The target was phage P2 GpU from Bilophila, possibly a single domain of that protein.

Target sequence: MRVGTLGNVVFEVSDTRVFTPSQVTRERKARIEEHQVQGALPCVEFIAPELGTFSISMTLSAALGVNPMREADSLGAMCKRGEVNRLILGGLNWGKVIIESVTQDWRNSGPGGVHTIGLTLALKEYH

Starting nanobody (VHH) binder, numbered sequentially along the chain: DVQLVESGGGLVQPGGSLRLSCAASESISDIEVMAWYRQGPGEQRELVAVIMSSGRAPYADSVKGRFTISRDNAKNMVYLLMSNLRPEDTAVYYCNRLFGNPWGQGTQVTVSS

Co-folded model of the target and the binder:
Amino acid sequence: MRVGTLGNVVFEVSDTRVFTPSQVTRERKARIEEHQVQGALPCVEFIAPELGTFSISMTLSAALGVNPMREADSLGAMCKRGEVNRLILGGLNWGKVIIESVTQDWRNSGPGGVHTIGLTLALKEYH
Amino acid sequence: DVQLVESGGGLVQPGGSLRLSCAASESISDIEVMAWYRQGPGEQRELVAVIMSSGRAPYADSVKGRFTISRDNAKNMVYLLMSNLRPEDTAVYYCNRLFGNPWGQGTQVTVSS
Repeated sequence: MRVGTLGNVVFEVSDTRVFTPSQVTRERKARIEEHQVQGALPCVEFIAPELGTFSISMTLSAALGVNPMREADSLGAMCKRGEVNRLILGGLNWGKVIIESVTQDWRNSGPGGVHTIGLTLALKEYH
Repeated sequence: DVQLVESGGGLVQPGGSLRLSCAASESISDIEVMAWYRQGPGEQRELVAVIMSSGRAPYADSVKGRFTISRDNAKNMVYLLMSNLRPEDTAVYYCNRLFGNPWGQGTQVTVSS
């Protein structure tokens, strides 16, 4: 079954392929400044909203029917091109995002290649 | 919100076995995919196994052949039978549906001699 997309990248779970986030966090931010006042409590000022971010972690594993290096390289290329894509997860449309970074943790590598990659996507809202 | 309570963890020697249980507060019969995850100290949560409503169960490479996931929809339970445990299996184990919230507190599994 399809569980989401990032542009043309399809997240899915089936009996032959498990390509899905294991952890998703979302941060909504506001820029707030604290102004020191001599001899008094500081004042707090709301300056502006900031663009939200997502952190998406997943395990890319050959045993889960995923080519780890191919998928990691594809996501890395999207990041390097500055691709803006729509993020859909859990049936919800989270809007347009850009990939700020792709972090790879290589596991179980050997002569036959890398069998497992722990992968983290850092995404930012895009306007 | 589906509350999840993991149990069955403990201290075990390498090569040992444990059976983890996950009790859901609501029916899981309509949930297509339930999963076990684990998180070691200072690590991100990683997927260990999934159990689909069809009964099919893909496993992460590191646990395939040693772990068995199952579900009992009538009892709202998900299980993880772990055998031939290794020190690298040491982690807090969690169950959830895909994109589920909230998470349970998990159950600690410690494998050491």

All structures and binding outcomes described here were predicted from modelled target-binder complexes, not measured.

## Variant 1: V50->L and Y59->V

For V50->L with Y59->V, predicted affinity declined from that of the reference (the best design so far, here the starting nanobody). Both CDR2 residues had made only glancing contact, V50 with target V13 and V18, and Y59 with target A63 and L64. The variant could not be placed reliably on the target, so neither mutation could be singled out, and both were dropped.

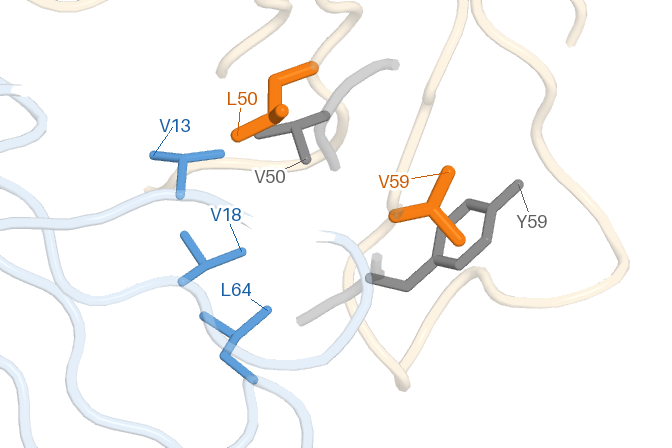
V50->L and Y59->V beside target V13, V18 and L64, with old side chains in gray, new ones in orange and target residues in blue. Here and below, any dashes link polar atoms that lie close in one sampled model; the text goes by what most predictions agree on, which may be fewer bonds.

## Variant 2: V33->L and M52->L

The V33->L and M52->L changes together hurt predicted binding. In the reference, CDR1 residue V33 lay against target M1 and V13, and CDR2 residue M52 against target S14 and D15. The variant had no dependable binding mode. Both positions stayed hydrophobic, which suggested that side-chain shape mattered at one or both. The reference was retained.

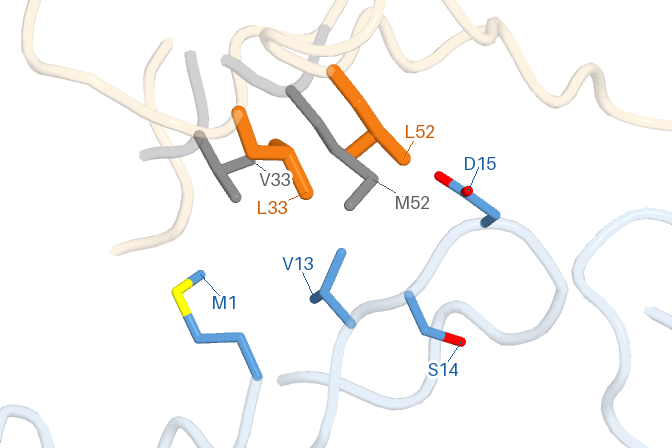
V33->L and M52->L with target M1, V13, S14 and D15.

## Variant 3: L98->M

With L98->M, affinity for the target was expected to decrease. L98, in CDR3, had made a hydrophobic contact with V13 on a target strand, whereas the position of the methionine variant was uncertain. Branched leucine may have fitted this surface better than a longer, more flexible chain. Leucine was kept.

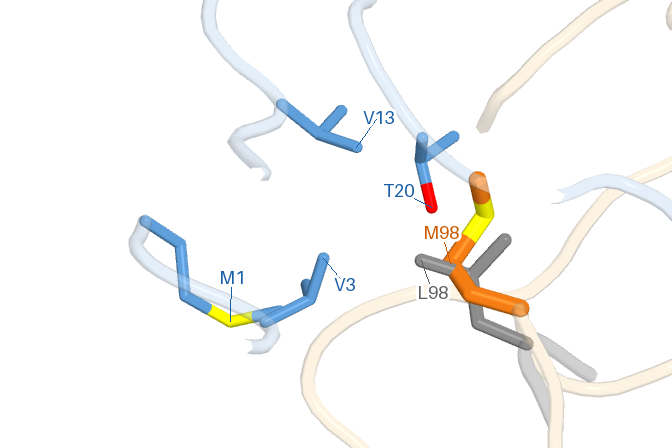
L98->M with target M1, V3, V13 and T20.

## Variant 4: R56->Y

Given R56->Y, the model anticipated diminished binding. R56, in CDR2, had rested against D15 in a target loop and formed a salt bridge with it. No reliable complex emerged with tyrosine, whose rigid, uncharged ring was plausibly a poorer neighbour for aspartate than a flexible, positively charged chain. The mutation was discarded.

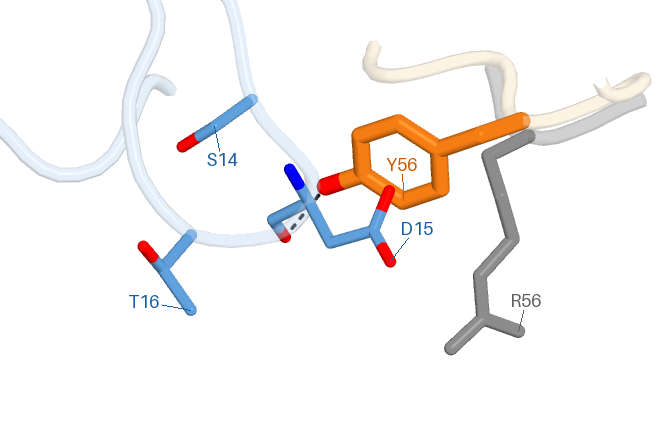
R56->Y with target S14, D15 and T16.

## Variant 5: V33->F

The V33->F variant was predicted to bind less strongly than the reference. Valine had sat against target M1 and V13, and with phenylalanine the model found no convincing arrangement. Together with variant 2, this suggested that there was little room for a larger hydrophobic side chain here. V33 was retained.

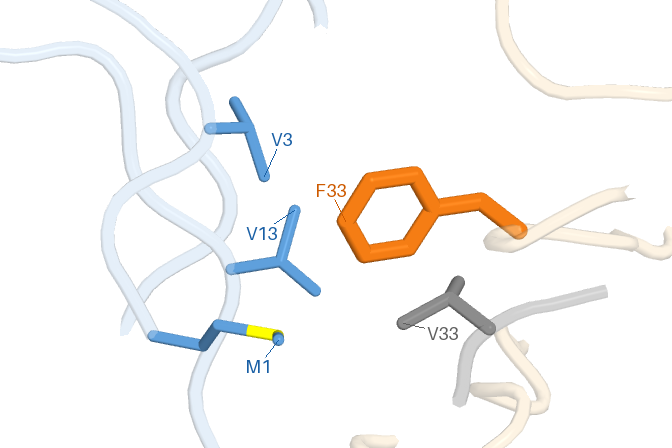
V33->F with target M1, V3 and V13.

## Variant 6: F99->M

According to the model, F99->M likely enhanced binding by a large margin. At this CDR3 position, methionine contacted the same largely nonpolar target patch as phenylalanine, made up of V3, P21, L89 and G90. The neighbouring binder residue L98 also gained contact with target V3. A flexible side chain may have let the loop settle more closely, although so small a change in contacts did not fully explain the gain. This variant became the reference.

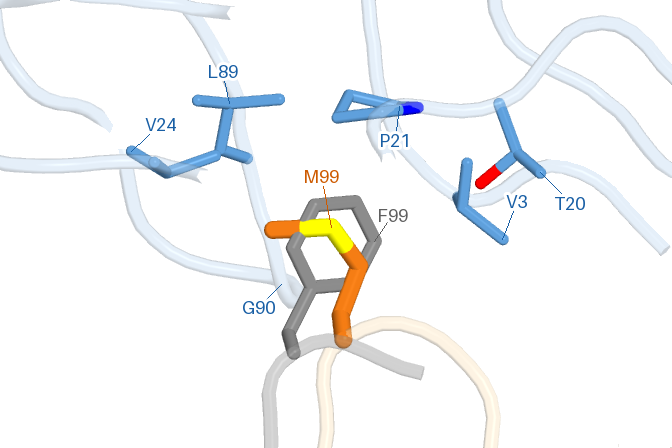
F99->M with target V3, T20, P21, V24, L89 and G90.

## Variant 7: G55->K and M99->F

For G55->K with M99->F, predicted affinity fell far below that of the reference. Position 55, in CDR2, made no consistent contact with the target as either glycine or lysine. F99 met target V3, P21, L89 and G90, just as M99 had. The contacts did not account for the loss, but undoing the favorable mutation of variant 6 was a likely cause. The reference was unchanged.

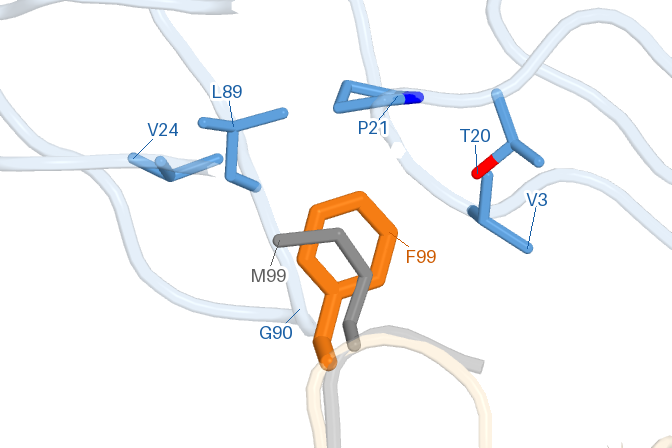
M99->F with target V3, T20, P21, V24, L89 and G90.

## Variant 8: Y59->M and M99->F

The Y59->M and M99->F changes together hurt predicted binding severely. Like tyrosine, binder M59 only grazed target A63 and L64. F99 added target V24 to the patch that M99 had covered, but binder L98 lost its contact with target V3. The reversion at position 99, shared with variant 7, was again the likelier cause. Neither mutation was adopted.

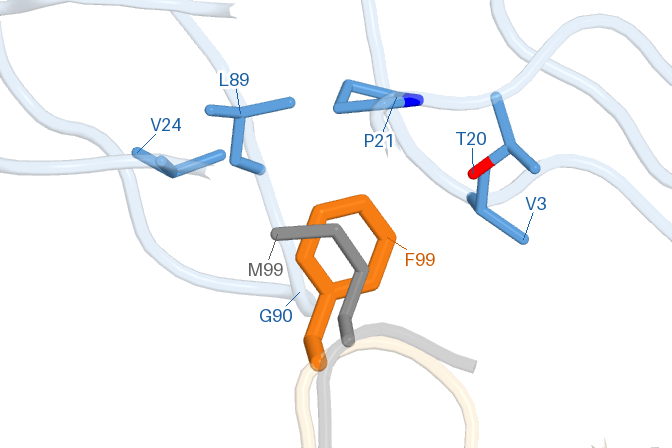
M99->F with target V3, T20, P21, V24, L89 and G90.

## Variant 9: G55->K and Y59->M

With G55->K and Y59->M, affinity for the target was expected to increase. Binder K55 still had no persistent partner, but M59 now lay against target L64, a suitable hydrophobic pairing where tyrosine had only brushed the loop.

The nanobody also shifted on the target. Binder L47 gained a backbone hydrogen bond to target T59, while binder P58 and L98 gained contacts with target D15 and T20, respectively. Framework residue R45 lost its backbone hydrogen bonds to target S22 and Q23, along with its packing against Q23. Neither mutation had been tried alone on this reference, so the credit could not be divided. Both were carried forward with M99 in the new reference.

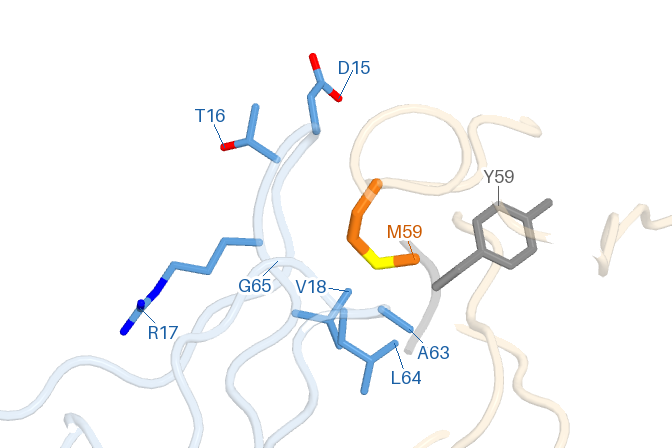
Y59->M with target D15, T16, R17, V18, A63, L64 and G65, the old binder superposed on the new pose.

## Variant 10: V33->L and R56->W

Given V33->L and R56->W, the model anticipated greatly diminished binding. In the reference, binder V33 contacted target M1, and binder R56 kept its salt bridge with target D15. The variant could not be positioned with confidence. It combined a larger residue at 33 with an aromatic residue at 56, each unfavorable in earlier single mutants, so both may have contributed. Both were dropped.

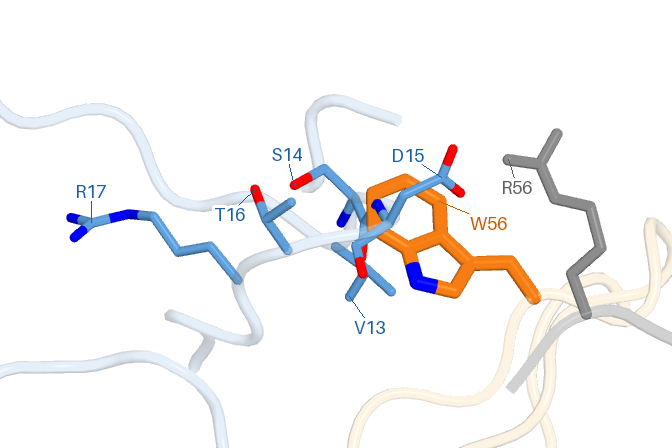
R56->W with target V13, S14, D15, T16 and R17, the variant superposed on the earlier design's pose.

## Variant 11: R56->K and M99->F

The variant carrying R56->K and M99->F was predicted to bind more strongly than the reference. Binder K56 kept the positive charge but only skimmed target S14 and D15, so the salt bridge appeared dispensable. In the reference, M99 had contacted target P21, S22 and V24, with a hydrogen bond between its backbone and that of S22. F99 gave up S22 but covered target V3, P21, V24, L89 and G90, a broader nonpolar surface suited to an aromatic ring.

The nanobody moved again. Binder R45 regained its backbone hydrogen bond to target Q23, and binder V50 exchanged target V18 for V13. Binder L47 came against target S22 and lost its hydrogen bond to target T59, while the salt bridge between binder E46 and target R107 disappeared. Since M99->F had accompanied large predicted losses in variants 7 and 8, its effect probably depended on the CDR2 sequence, although R56->K could also have driven the gain. This variant became the reference, carrying K55, K56, M59 and F99.

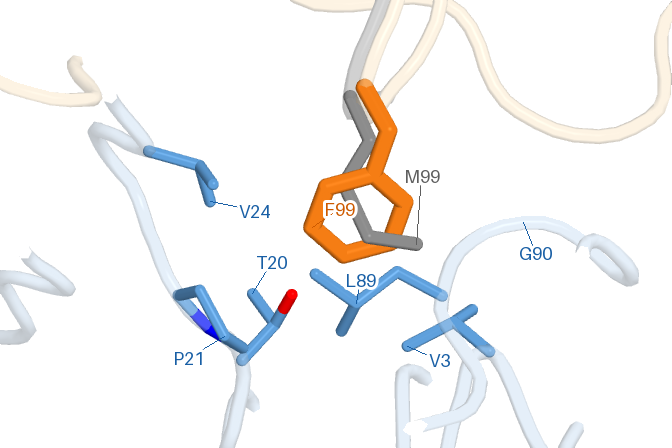
M99->F with target V3, T20, P21, V24, L89 and G90, the old binder superposed on the new pose.

## Variant 12: E32->D and F99->P

According to the model, E32->D with F99->P likely weakened binding greatly. CDR1 residue E32 had lain against target M1, and F99 had covered the patch around target V3 and L89. No credible complex was obtained. Aspartate shortened the side chain at 32, while proline removed the ring at 99 and constrained the CDR3 backbone, and either could have been responsible. The reference was retained.

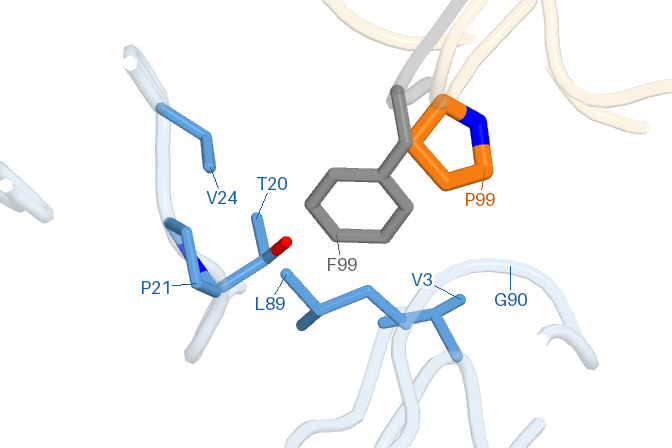
F99->P with target V3, T20, P21, V24, L89 and G90, the variant superposed on the earlier design's pose.

## Variant 13: L98->W and F99->A

For L98->W with F99->A, predicted affinity declined steeply from that of the reference. Both binder residues had contacted target V3, with F99 extending to P21, V24, L89 and G90. The variant's binding mode was unresolved. Alanine was probably too small to cover this patch, and tryptophan may have crowded the adjacent position, but their effects were not separated. Neither was kept.

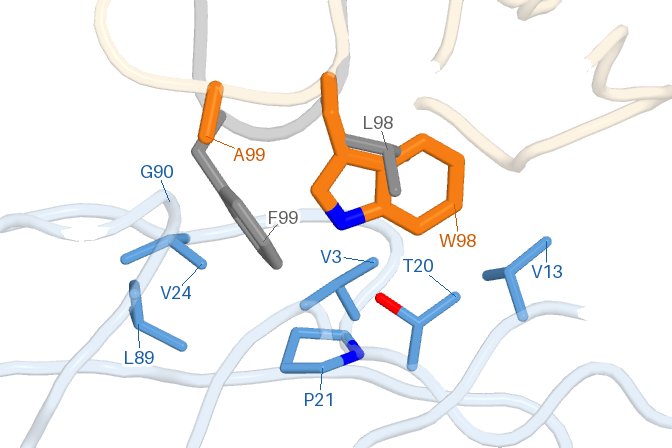
L98->W and F99->A with target V3, V13, T20, P21, V24, L89 and G90, the variant superposed on the earlier design's pose.

## Variant 14: L98->G

The L98->G change hurt predicted binding markedly. Glycine removed the side chain that had met target V3 and probably loosened CDR3, and the model no longer settled on a complex. Taken with the methionine and tryptophan variants, this suggested a preference for a medium-sized, branched hydrophobic residue. L98 was retained.

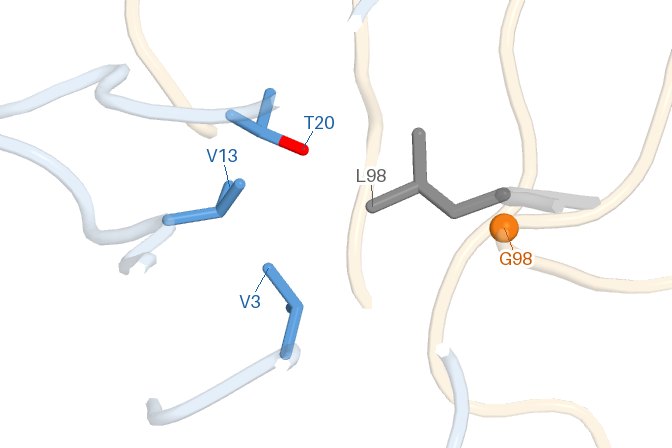
L98->G with target V3, V13 and T20, the variant superposed on the earlier design's pose.

## Variant 15: I31->D and E32->S

With I31->D and E32->S, affinity for the target was expected to decrease sharply. Binder I31 had made no lasting target contact, whereas E32 had rested against target M1. The variant could not be reliably located on the target. Serine may have been too short to reach M1, or a charge replacing isoleucine may have disturbed CDR1. Both mutations were discarded.

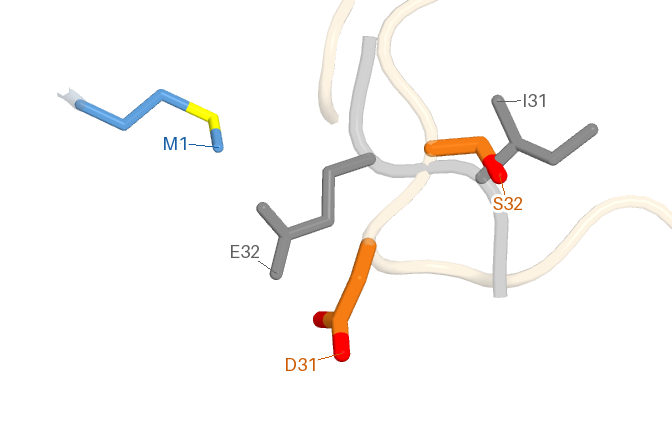
I31->D and E32->S with target M1, the variant superposed on the earlier design's pose.

## Variant 16: A57->G and F99->M

Given A57->G and F99->M, the model anticipated much weaker binding. Binder A57 had only lightly contacted target V13, S14, D15 and V18, while F99 had occupied its nonpolar patch. No trustworthy arrangement was found for the variant. Methionine at 99 had been favorable in variant 6, so either glycine made CDR2 too flexible or the preference at 99 had changed with the surrounding sequence. The reference was unchanged.

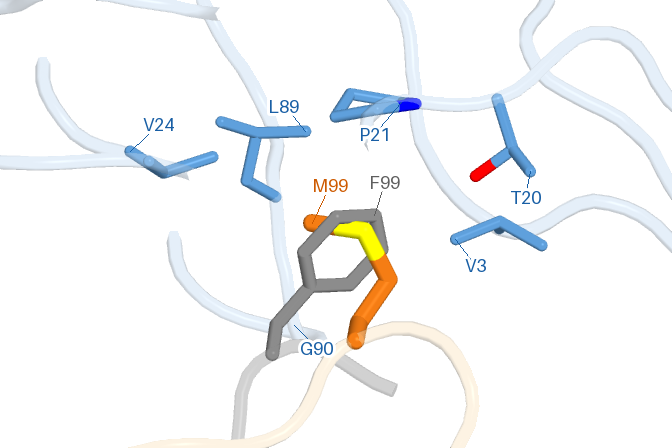
F99->M with target V3, T20, P21, V24, L89 and G90.

## Variant 17: M52->Q

The M52->Q variant was predicted to bind far less strongly than the reference. Methionine had lain against target V13 and S14, whereas glutamine kept only V13, and the nanobody was displaced. Binder Y37 gained a hydrogen bond to the backbone of target S22, and the bonds from binder E46 to target R107 and from binder L47 to target T59 returned. However, binder R45 lost its backbone hydrogen bond to target Q23, and binder P58 left target T16 and R17. A polar amide probably suited the surface at V13 less well than methionine did. M52 was kept.

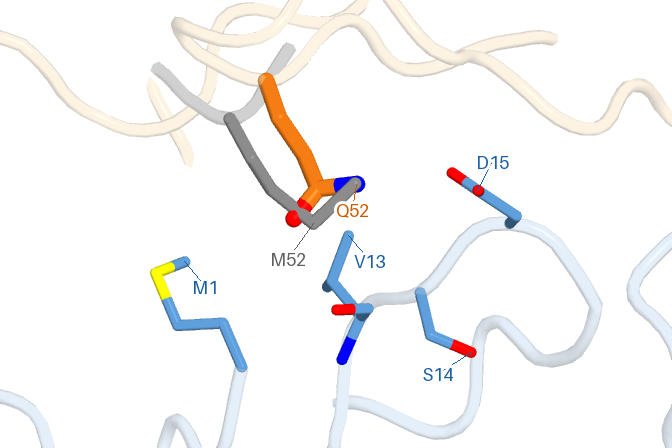
M52->Q with target M1, V13, S14 and D15.

## Resulting design and target preferences

The best design was variant 11, which differed from the starting nanobody by G55->K, R56->K and Y59->M. It was predicted to bind far more strongly than the start, and its interface was modelled with moderate confidence.

Final sequence: DVQLVESGGGLVQPGGSLRLSCAASESISDIEVMAWYRQGPGEQRELVAVIMSSKKAPMADSVKGRFTISRDNAKNMVYLLMSNLRPEDTAVYYCNRLFGNPWGQGTQVTVSS

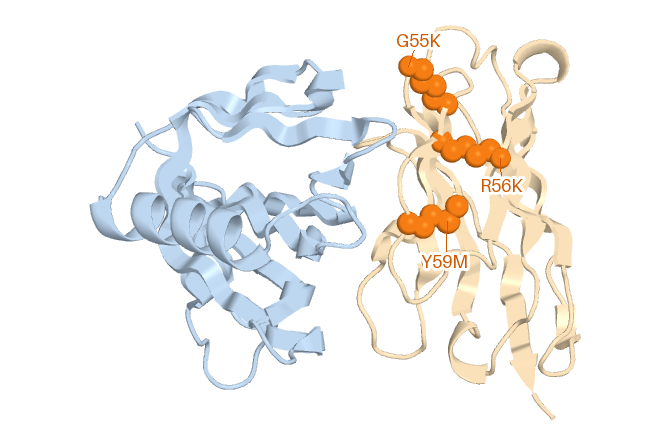
The whole final complex, with the target in pale blue, the binder in pale orange and side chains that differ from the start as orange spheres.

The predictions favored hydrophobic CDR3 residues on the target patch formed by V3, P21, V24, L89 and G90. Leucine was preferred at binder position 98, and a large nonpolar residue at 99, either phenylalanine or methionine depending on the surrounding sequence. Beside target M1, the model favored keeping binder E32 and the compact V33. Along target V13 to R17, binder V50, M52 and P58 supplied the contacts, with methionine preferred at 52. Position 56 appeared to suit a flexible, positively charged side chain, with or without a salt bridge to target D15. Binder K55 and M59 were favored as a pair, although neither was a main contact in the final model.

The framework completed the modelled interface, with binder Y37 and L47 against target S22, Q44 hydrogen-bonded to target S57, and R45 making a backbone hydrogen bond to target Q23. These positions were never varied.

The predictions argued against larger residues at binder position 33, aromatic rings at 56, glutamine at 52, and methionine or glycine at 98. Shorter residues at 32, aspartate at 31, leucine at 50 or 52, glycine at 57, valine at 59, tryptophan at 98, and proline or alanine at 99 were also disfavored, but only in combination with other mutations.